# A helical minibinder against a family 2 glycosyl transferase

The target is a family 2 glycosyl transferase from Alphaproteobacteria: MSAVDIALTSISSRLAGLPRTLETLLAQDHAPGAVHLYLSHEPHLLDQGVPETPAPIAALQVEDPRLQVHFVPNWGPYRKLLPYLRTHWGQSRLVATADDDTLYPKDWLGGLVAAHGVYGCAVAYRGHQIRLKGGAPAPYRHWMRGRLEQNPGRLILPTGKDGVLYDTAFFPAAVLDIETALTVAPTVDDLWFRWHLGLAGVPCYILNPDYTAGTLEADEAGDSLYRVYNQAGGNDAAVARLDAHMDARHGFRLADLDPEAPPRPPRPADPPPETEADTAFAPEDSDLPHHLTGDMDPPPAP

The starting binder had 74 residues: MLEGFTPKEVADLILQLLDQGYVKSEKLWAELERELAEVEEEVKNISTGNPEADADAREAFEIAYEYYLRERGR

Predicted starting complex, target first:
């Protein structure tokens, strides 16, 4: 069996259901090498912080040492994958992301690994066809319409729902820049990873492109649709910020992946190396407490 | 419909909830289906004096409904 790890995160309000999800991840027919649960002591958005490993989860660790619990700076949704990328940087490792509230069938991980073995790219169960208009991303909801144009394809957004398999070697080192990620795409880590796969030329394959199977859970919570409207920014705003950031920093726009897109004007010639005065615009948010702890140093670039 | 939201805003919220996988119980599915029906009623004859905004609201509903059918396994 190919070696593969699982990475997931959770928040203070969701810990009660988490042991059942962890049990399904540990019981996969394709055995994971490790299951990495990333938590934070610190508050962030809806997360009040987790003071210690909950007792049911600690009991699971005793039963199965493949379950590893880590306390990291609270990077919001980026807790799911960025700590794994940092600690394994410079290696080629397969990692599947999981949600904290899903009961995974025994063949879930094996499906991701098998498709990766065939296509050698990022694999997800769900994703959208990125749509472009006039050399720029079209409104996000247009990506959610219709069927994929190609599968695998370079203009596929793998969504985090039902998991995504990556190889750590797919990503350029720029993916590790948490300060920029939290500034540009604070709540939409899937987009951050998508643009960085695009910069590296890595396509995505979607296992369930028609969405013919759903996941249902028992109605044991008093949840309401009302709770999600408080997220910062919409997808369109994050798409625009991220495309502009990647263009400015790397000369890359998503439209560059479409061979039918109109050519854009060449960038101006690179300026001479800047002086210290030219670089005095370092944002103060680069000193965010989460980023500057001592607990999680970024790994060196390969 | 959710109070204080336009039909377009409710359709966009439904898309976001479905996209992010938040709808995982029959209670939430029932709530979402009721909101979709209310949005449909609001947009079918929508006329605010801004034809582009009216068309945008109808399109948001159409896409939300199409995506809902896919997620529900229809």

The site had a largely basic face, with target R126, R141, R145 and K161 around H128, Y140 and M144, and a more hydrophobic patch at target L225, Y226, V228 and Y229. Binder helix 3 lay on the basic face, helix 2 sat near L225, and helix 1 reached both. Residues numbered above 74 always belong to the target, and the rest to the binder unless stated otherwise.

All structures here were modelled, and the effects on binding were predicted from those models, not measured. Each variant was compared with the working design, meaning the best one up to that point.

## The middle of the binder and the helix 3 face

The first variant combined Q20E, L28M and G73R. L28 in helix 2 had rested against D223 and S224, while Q20 in helix 1 and G73 near the C-terminus had no lasting target contact. With these replacements, the predicted hold on the target loosened, so they were dropped. The binder shifted, M28 lay against S224 and L225, E20 grazed N235 and R73 found no partner. K24 lost a hydrogen bond to T102, but other contacts formed, leaving no clear culprit.

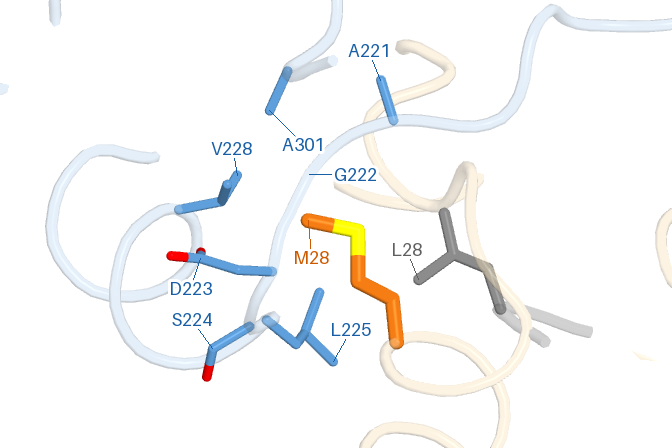
L28M near target D223, S224 and L225, with the old side chain gray, the new one orange and target residues blue. Only one of the repeated predictions is pictured each time, with dashes for its possible hydrogen bonds; only those that persist from model to model count as bonds in the text.

Q20N shortened that same unengaged glutamine. With it in place, the target was predicted to be engaged about as well as before, and it was not kept. Although the pose moved, N20 had no lasting contact either, which probably explains the indifference.

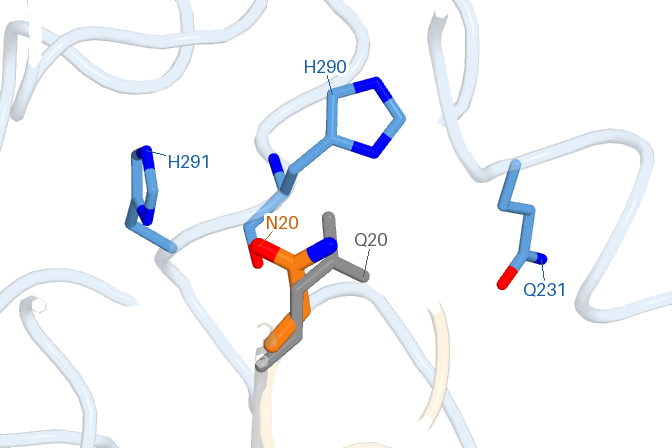
Q20N with target Q231, H290 and H291.

I63L changed a helix 3 residue that lay against R141 and R145. The modelled association was disfavored relative to the working design, so I63 stayed. Leucine touched the same arginines, but the binder moved, losing the E59 hydrogen bond to H142 and the L2 contact with Y226, among other changes. Isoleucine branches closer to the backbone, and that shape may seat the helix better.

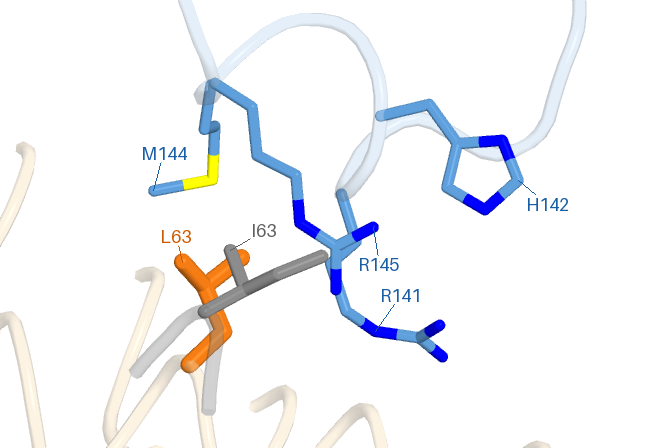
I63L with target R141, H142, M144 and R145.

## Contacts around target L225 to Y229

L13F replaced a helix 1 leucine that leaned on Y229. This variant was probably an equally good binder by prediction, and was not adopted. Phenylalanine met the same tyrosine, so the larger ring apparently fitted without adding anything useful.

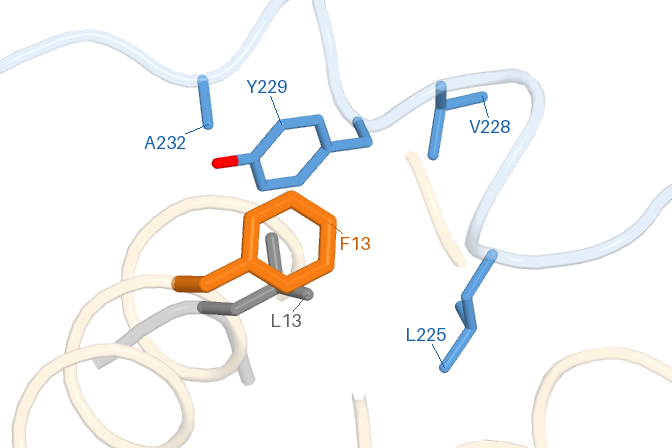
L13F with target L225, V228, Y229 and A232.

Y22V, S25N and L32Q came together. In the loop after helix 1, Y22 had packed against V228 and S25 had brushed A218 and D219, while L32 in helix 2 just reached L225. The predicted hold loosened sharply, and the set was discarded. No reliable pose emerged, so the new contacts are unknown. Shrinking the tyrosine and making the leucine polar could have weakened the interface or the binder's own fold.

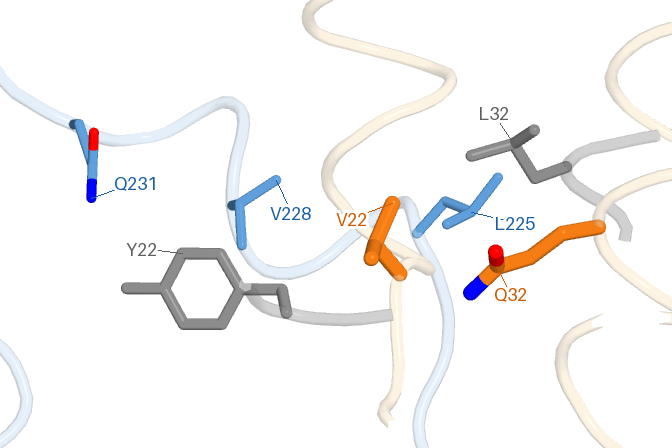
Y22V and L32Q laid onto the earlier design's pose, with target L225, V228 and Q231.

The next variant carried K27L, L32I and E66K. K27 and L32 had only skimmed D223 and L225, respectively, whereas E66 in helix 3 formed a salt bridge with R145. The target was predicted to be engaged far worse, and none was retained. The model could not place this binder with confidence. Putting lysine opposite an arginine is a plausible cause, but the helix 2 replacements may have contributed.

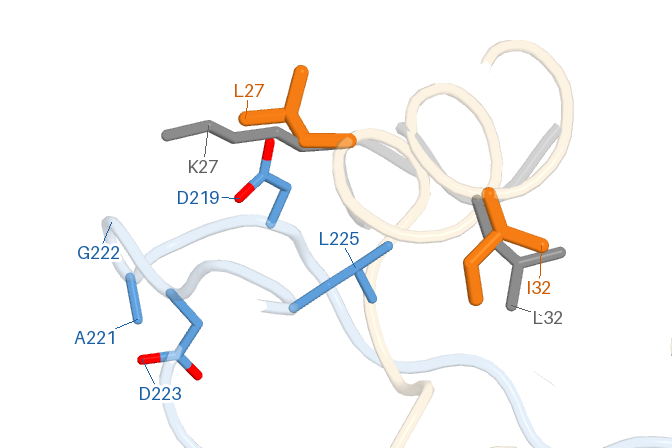
K27L and L32I laid onto the earlier design's pose, with target D219, D223 and L225.

## Helix 1 and its neighbors across the site

D19N, E31S and Y67F each trimmed or neutralized a polar group. D19 had hydrogen-bonded to H128 and Y140, E31 had lain against L225, and Y67 had packed on H128, M144 and Y211, with a hydrogen bond to Y211. The computed association was less favorable, and the working design stood. In a shifted pose, N19 kept its hydrogen bonds but packed only on M144, S31 hardly reached L225, and F67 lost Y211. The missing tyrosine hydroxyl may have mattered, though it was not tested alone.

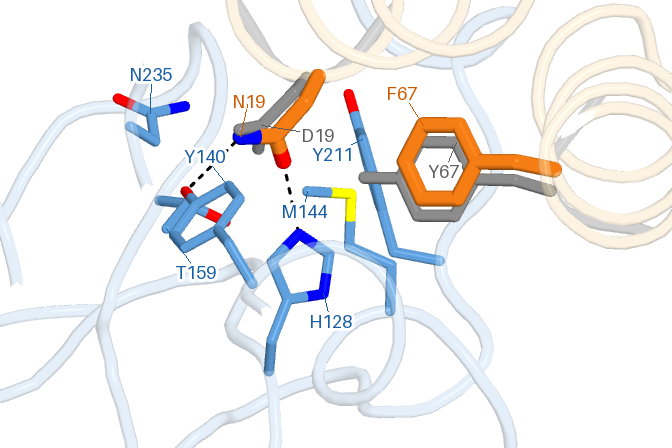
D19N and Y67F with target H128, Y140, M144 and Y211.

K8I, L17A and L28Q followed. K8 had placed its positive charge near R141, L17 had packed on L225 and V228, and L28 on D223 and S224. This variant was predicted to be the stronger binder and became the working design. I8, A17 and Q28 only grazed R141, V228 and D223, respectively. E31 gained a hydrogen bond to S224, E59 switched its salt bridge from R141 to R145, and D56 lost its bridge to R141. Relief of the K8 repulsion is a reasonable explanation, but the credit belongs to the set.

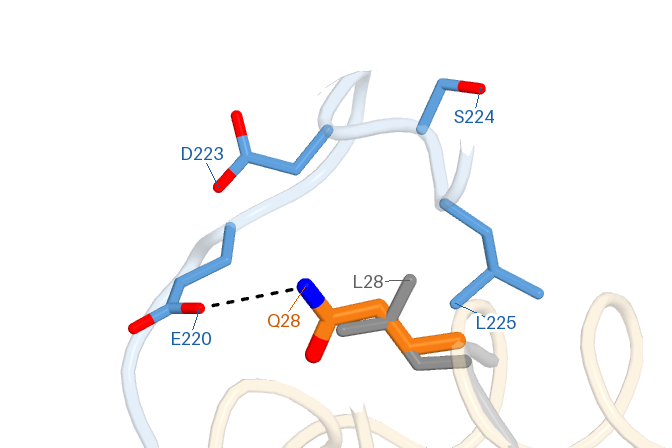
L28Q with target E220, D223, S224 and L225.

Next came E9K, L18I and E62I. In helix 1, E9 had no regular partner and L18 brushed K161, while E62 in helix 3 was paired with R145. The modelled hold loosened, and the set was left behind. K9 and I18 behaved much like their predecessors, but I62 could not form the salt bridge, a likely cost. The binder also moved, separating E59 from H142 and bringing K24 near the target's like-charged R14.

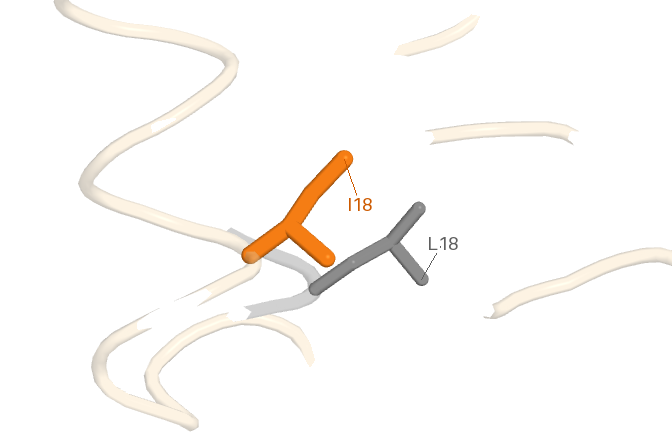
L18I, with no target residue close enough to be drawn.

## Acidic side chains facing target S224, R141 and R145

E31D shortened a glutamate that now hydrogen-bonded to S224 and the L225 backbone. The target was predicted to be engaged about equally well, and E31 remained. Aspartate still touched L225 in a shifted pose but made neither hydrogen bond, suggesting that those bonds contributed little overall.

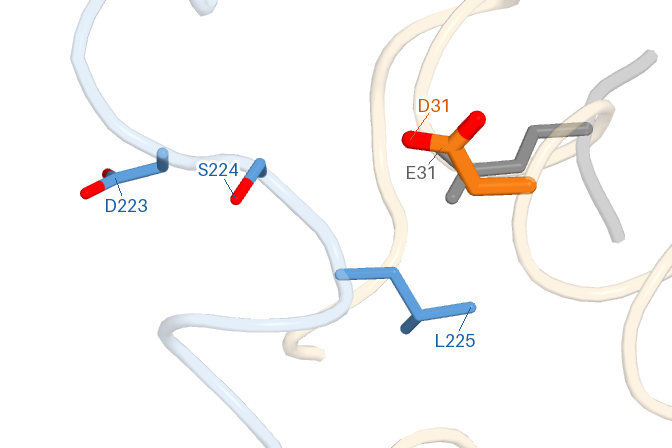
E31D with target D223, S224 and L225.

D12I, Q16N and E59D were tried together. D12 in helix 1 had bridged to R141 while sitting near the like-charged D236, Q16 had no stable contact, and E59 engaged H142 and R145. The predicted association was strongly disfavored, so the set was rejected. D59 kept both partners and N16 skimmed G233 and N235, but I12 barely reached R141. D56 regained its bridge to R141, and E31 let go of S224. Losing the acid at position 12 is the leading suspect, though it was not isolated.

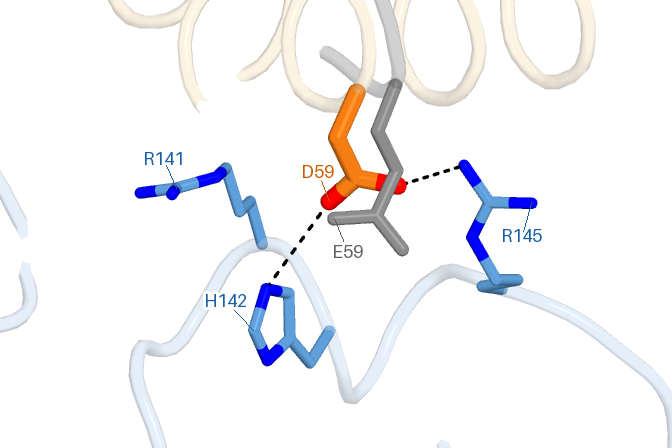
E59D with target R141, H142 and R145.

E62R reversed the charge of a residue paired with R145. The variant was predicted to be the weaker binder and was not kept. R62 now faced a like charge, the pose shifted, and both the E66 bridge to R145 and the E59 bond to H142 disappeared. Together with the earlier set containing E62I, this suggests that the position needs an acid.

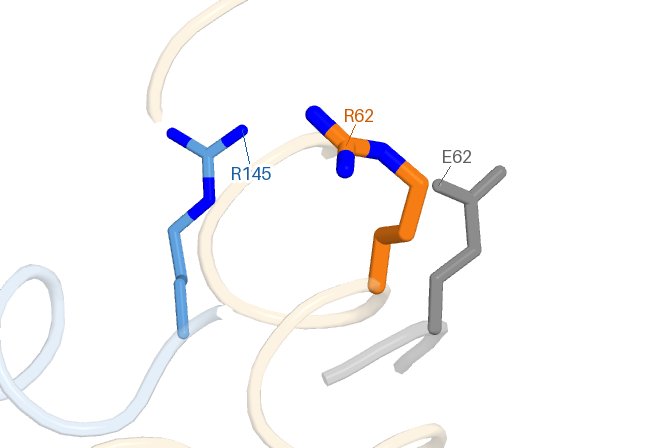
E62R with target R145.

## The N-terminal region and target H142

E3D altered a residue in the N-terminal loop with no persistent target contact. The computed hold was essentially unchanged, and E3 stayed. D3 also made no contact, as might be expected for a conservative replacement outside the interface.

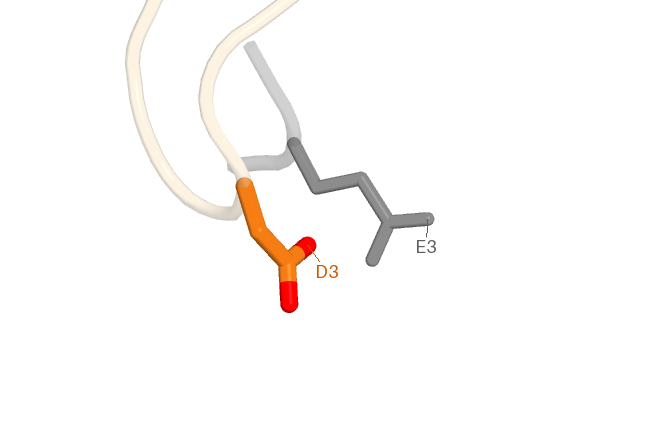
E3D, with no target residue close enough to be drawn.

D12E, L13K and L15M all lay in helix 1, where D12 bridged to R141, L13 rested on Y229, and L15 packed on R141 and M144. The target was predicted to be engaged about as well as by the working design, which was retained. Despite a shift in pose, each new residue kept its predecessor's partners, and K13 added a hydrogen bond to the Y229 backbone. Lysine's long carbon chain probably stood in for leucine, while E12 preserved the charge opposite R141.

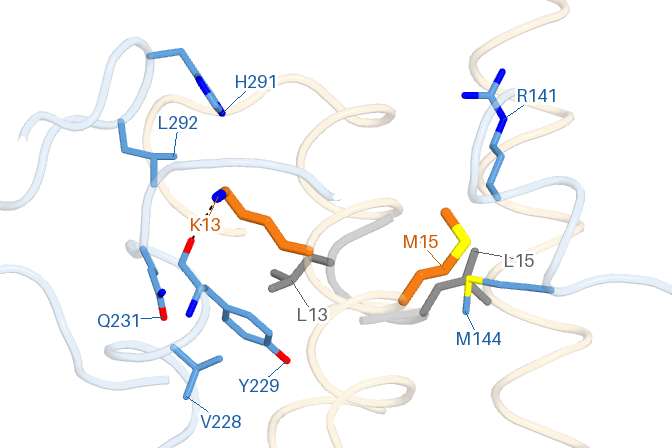
L13K and L15M with target R141, M144, V228 and Y229.

E59M removed the carboxylate that hydrogen-bonded to H142 and paired with R145. The modelled association was disfavored, so E59 was kept. Methionine only brushed those residues. It has similar reach but no charge, so the loss probably came from those polar interactions.

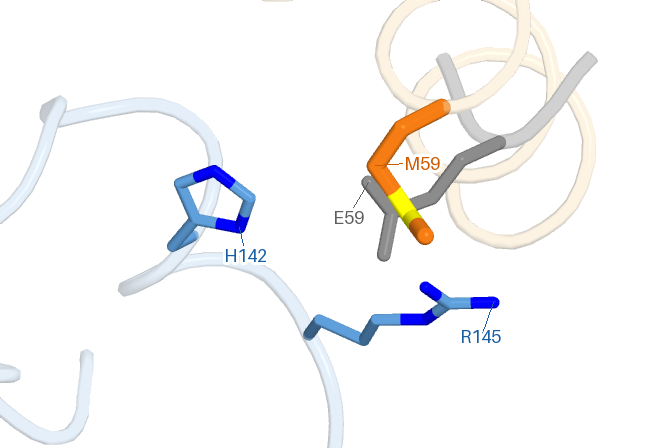
E59M with target H142 and R145.

F5K changed an N-terminal loop residue that had packed on Y229 at the start but had no steady contact in the working design. This variant was predicted to be the stronger binder and was carried forward. K5 touched Y229 only lightly, and the contacts do not explain the gain.

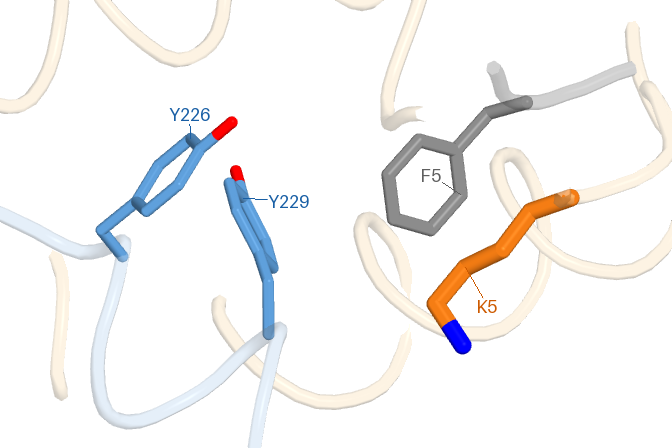
F5K with target Y226 and Y229.

## The interface as a whole

The best design carried F5K, K8I, L17A and L28Q: MLEGKTPIEVADLILQALDQGYVKSEKQWAELERELAEVEEEVKNISTGNPEADADAREAFEIAYEYYLRERGR

It was predicted to bind far better than the start, with a confidently modelled interface.

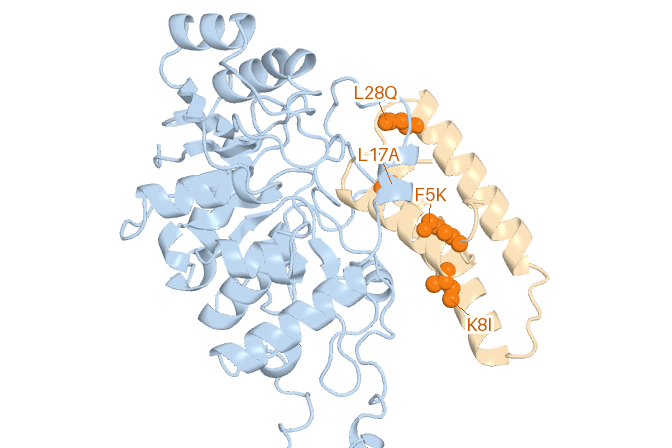
The final complex, with the target pale blue, the binder pale orange and side chains that differ from the start as orange spheres.

The predictions favor acidic side chains opposite the target's basic face. In the final model, D12 paired with R141, E59, E62 and E66 surrounded R145, and E71 met R126 and K161. Single replacements support the acids at 59 and 62, whereas the evidence at 12 and 66 comes from combined changes. Between the arginines, isoleucine at 63 was preferred even to leucine.

Around H128 and M144, the models favor keeping D19 and Y67 for hydrogen bonding and packing, with a nonpolar residue at 15. The L225 to Y229 patch was covered by L2, L13, Y22, V23 and L32, among others. Position 13 accepted varied long or bulky side chains, and positions 3, 20 and 31 tolerated shortening by one carbon. The predictions argue against placing positive charge beside R141 or R145, or trading their acidic partners for hydrophobic residues.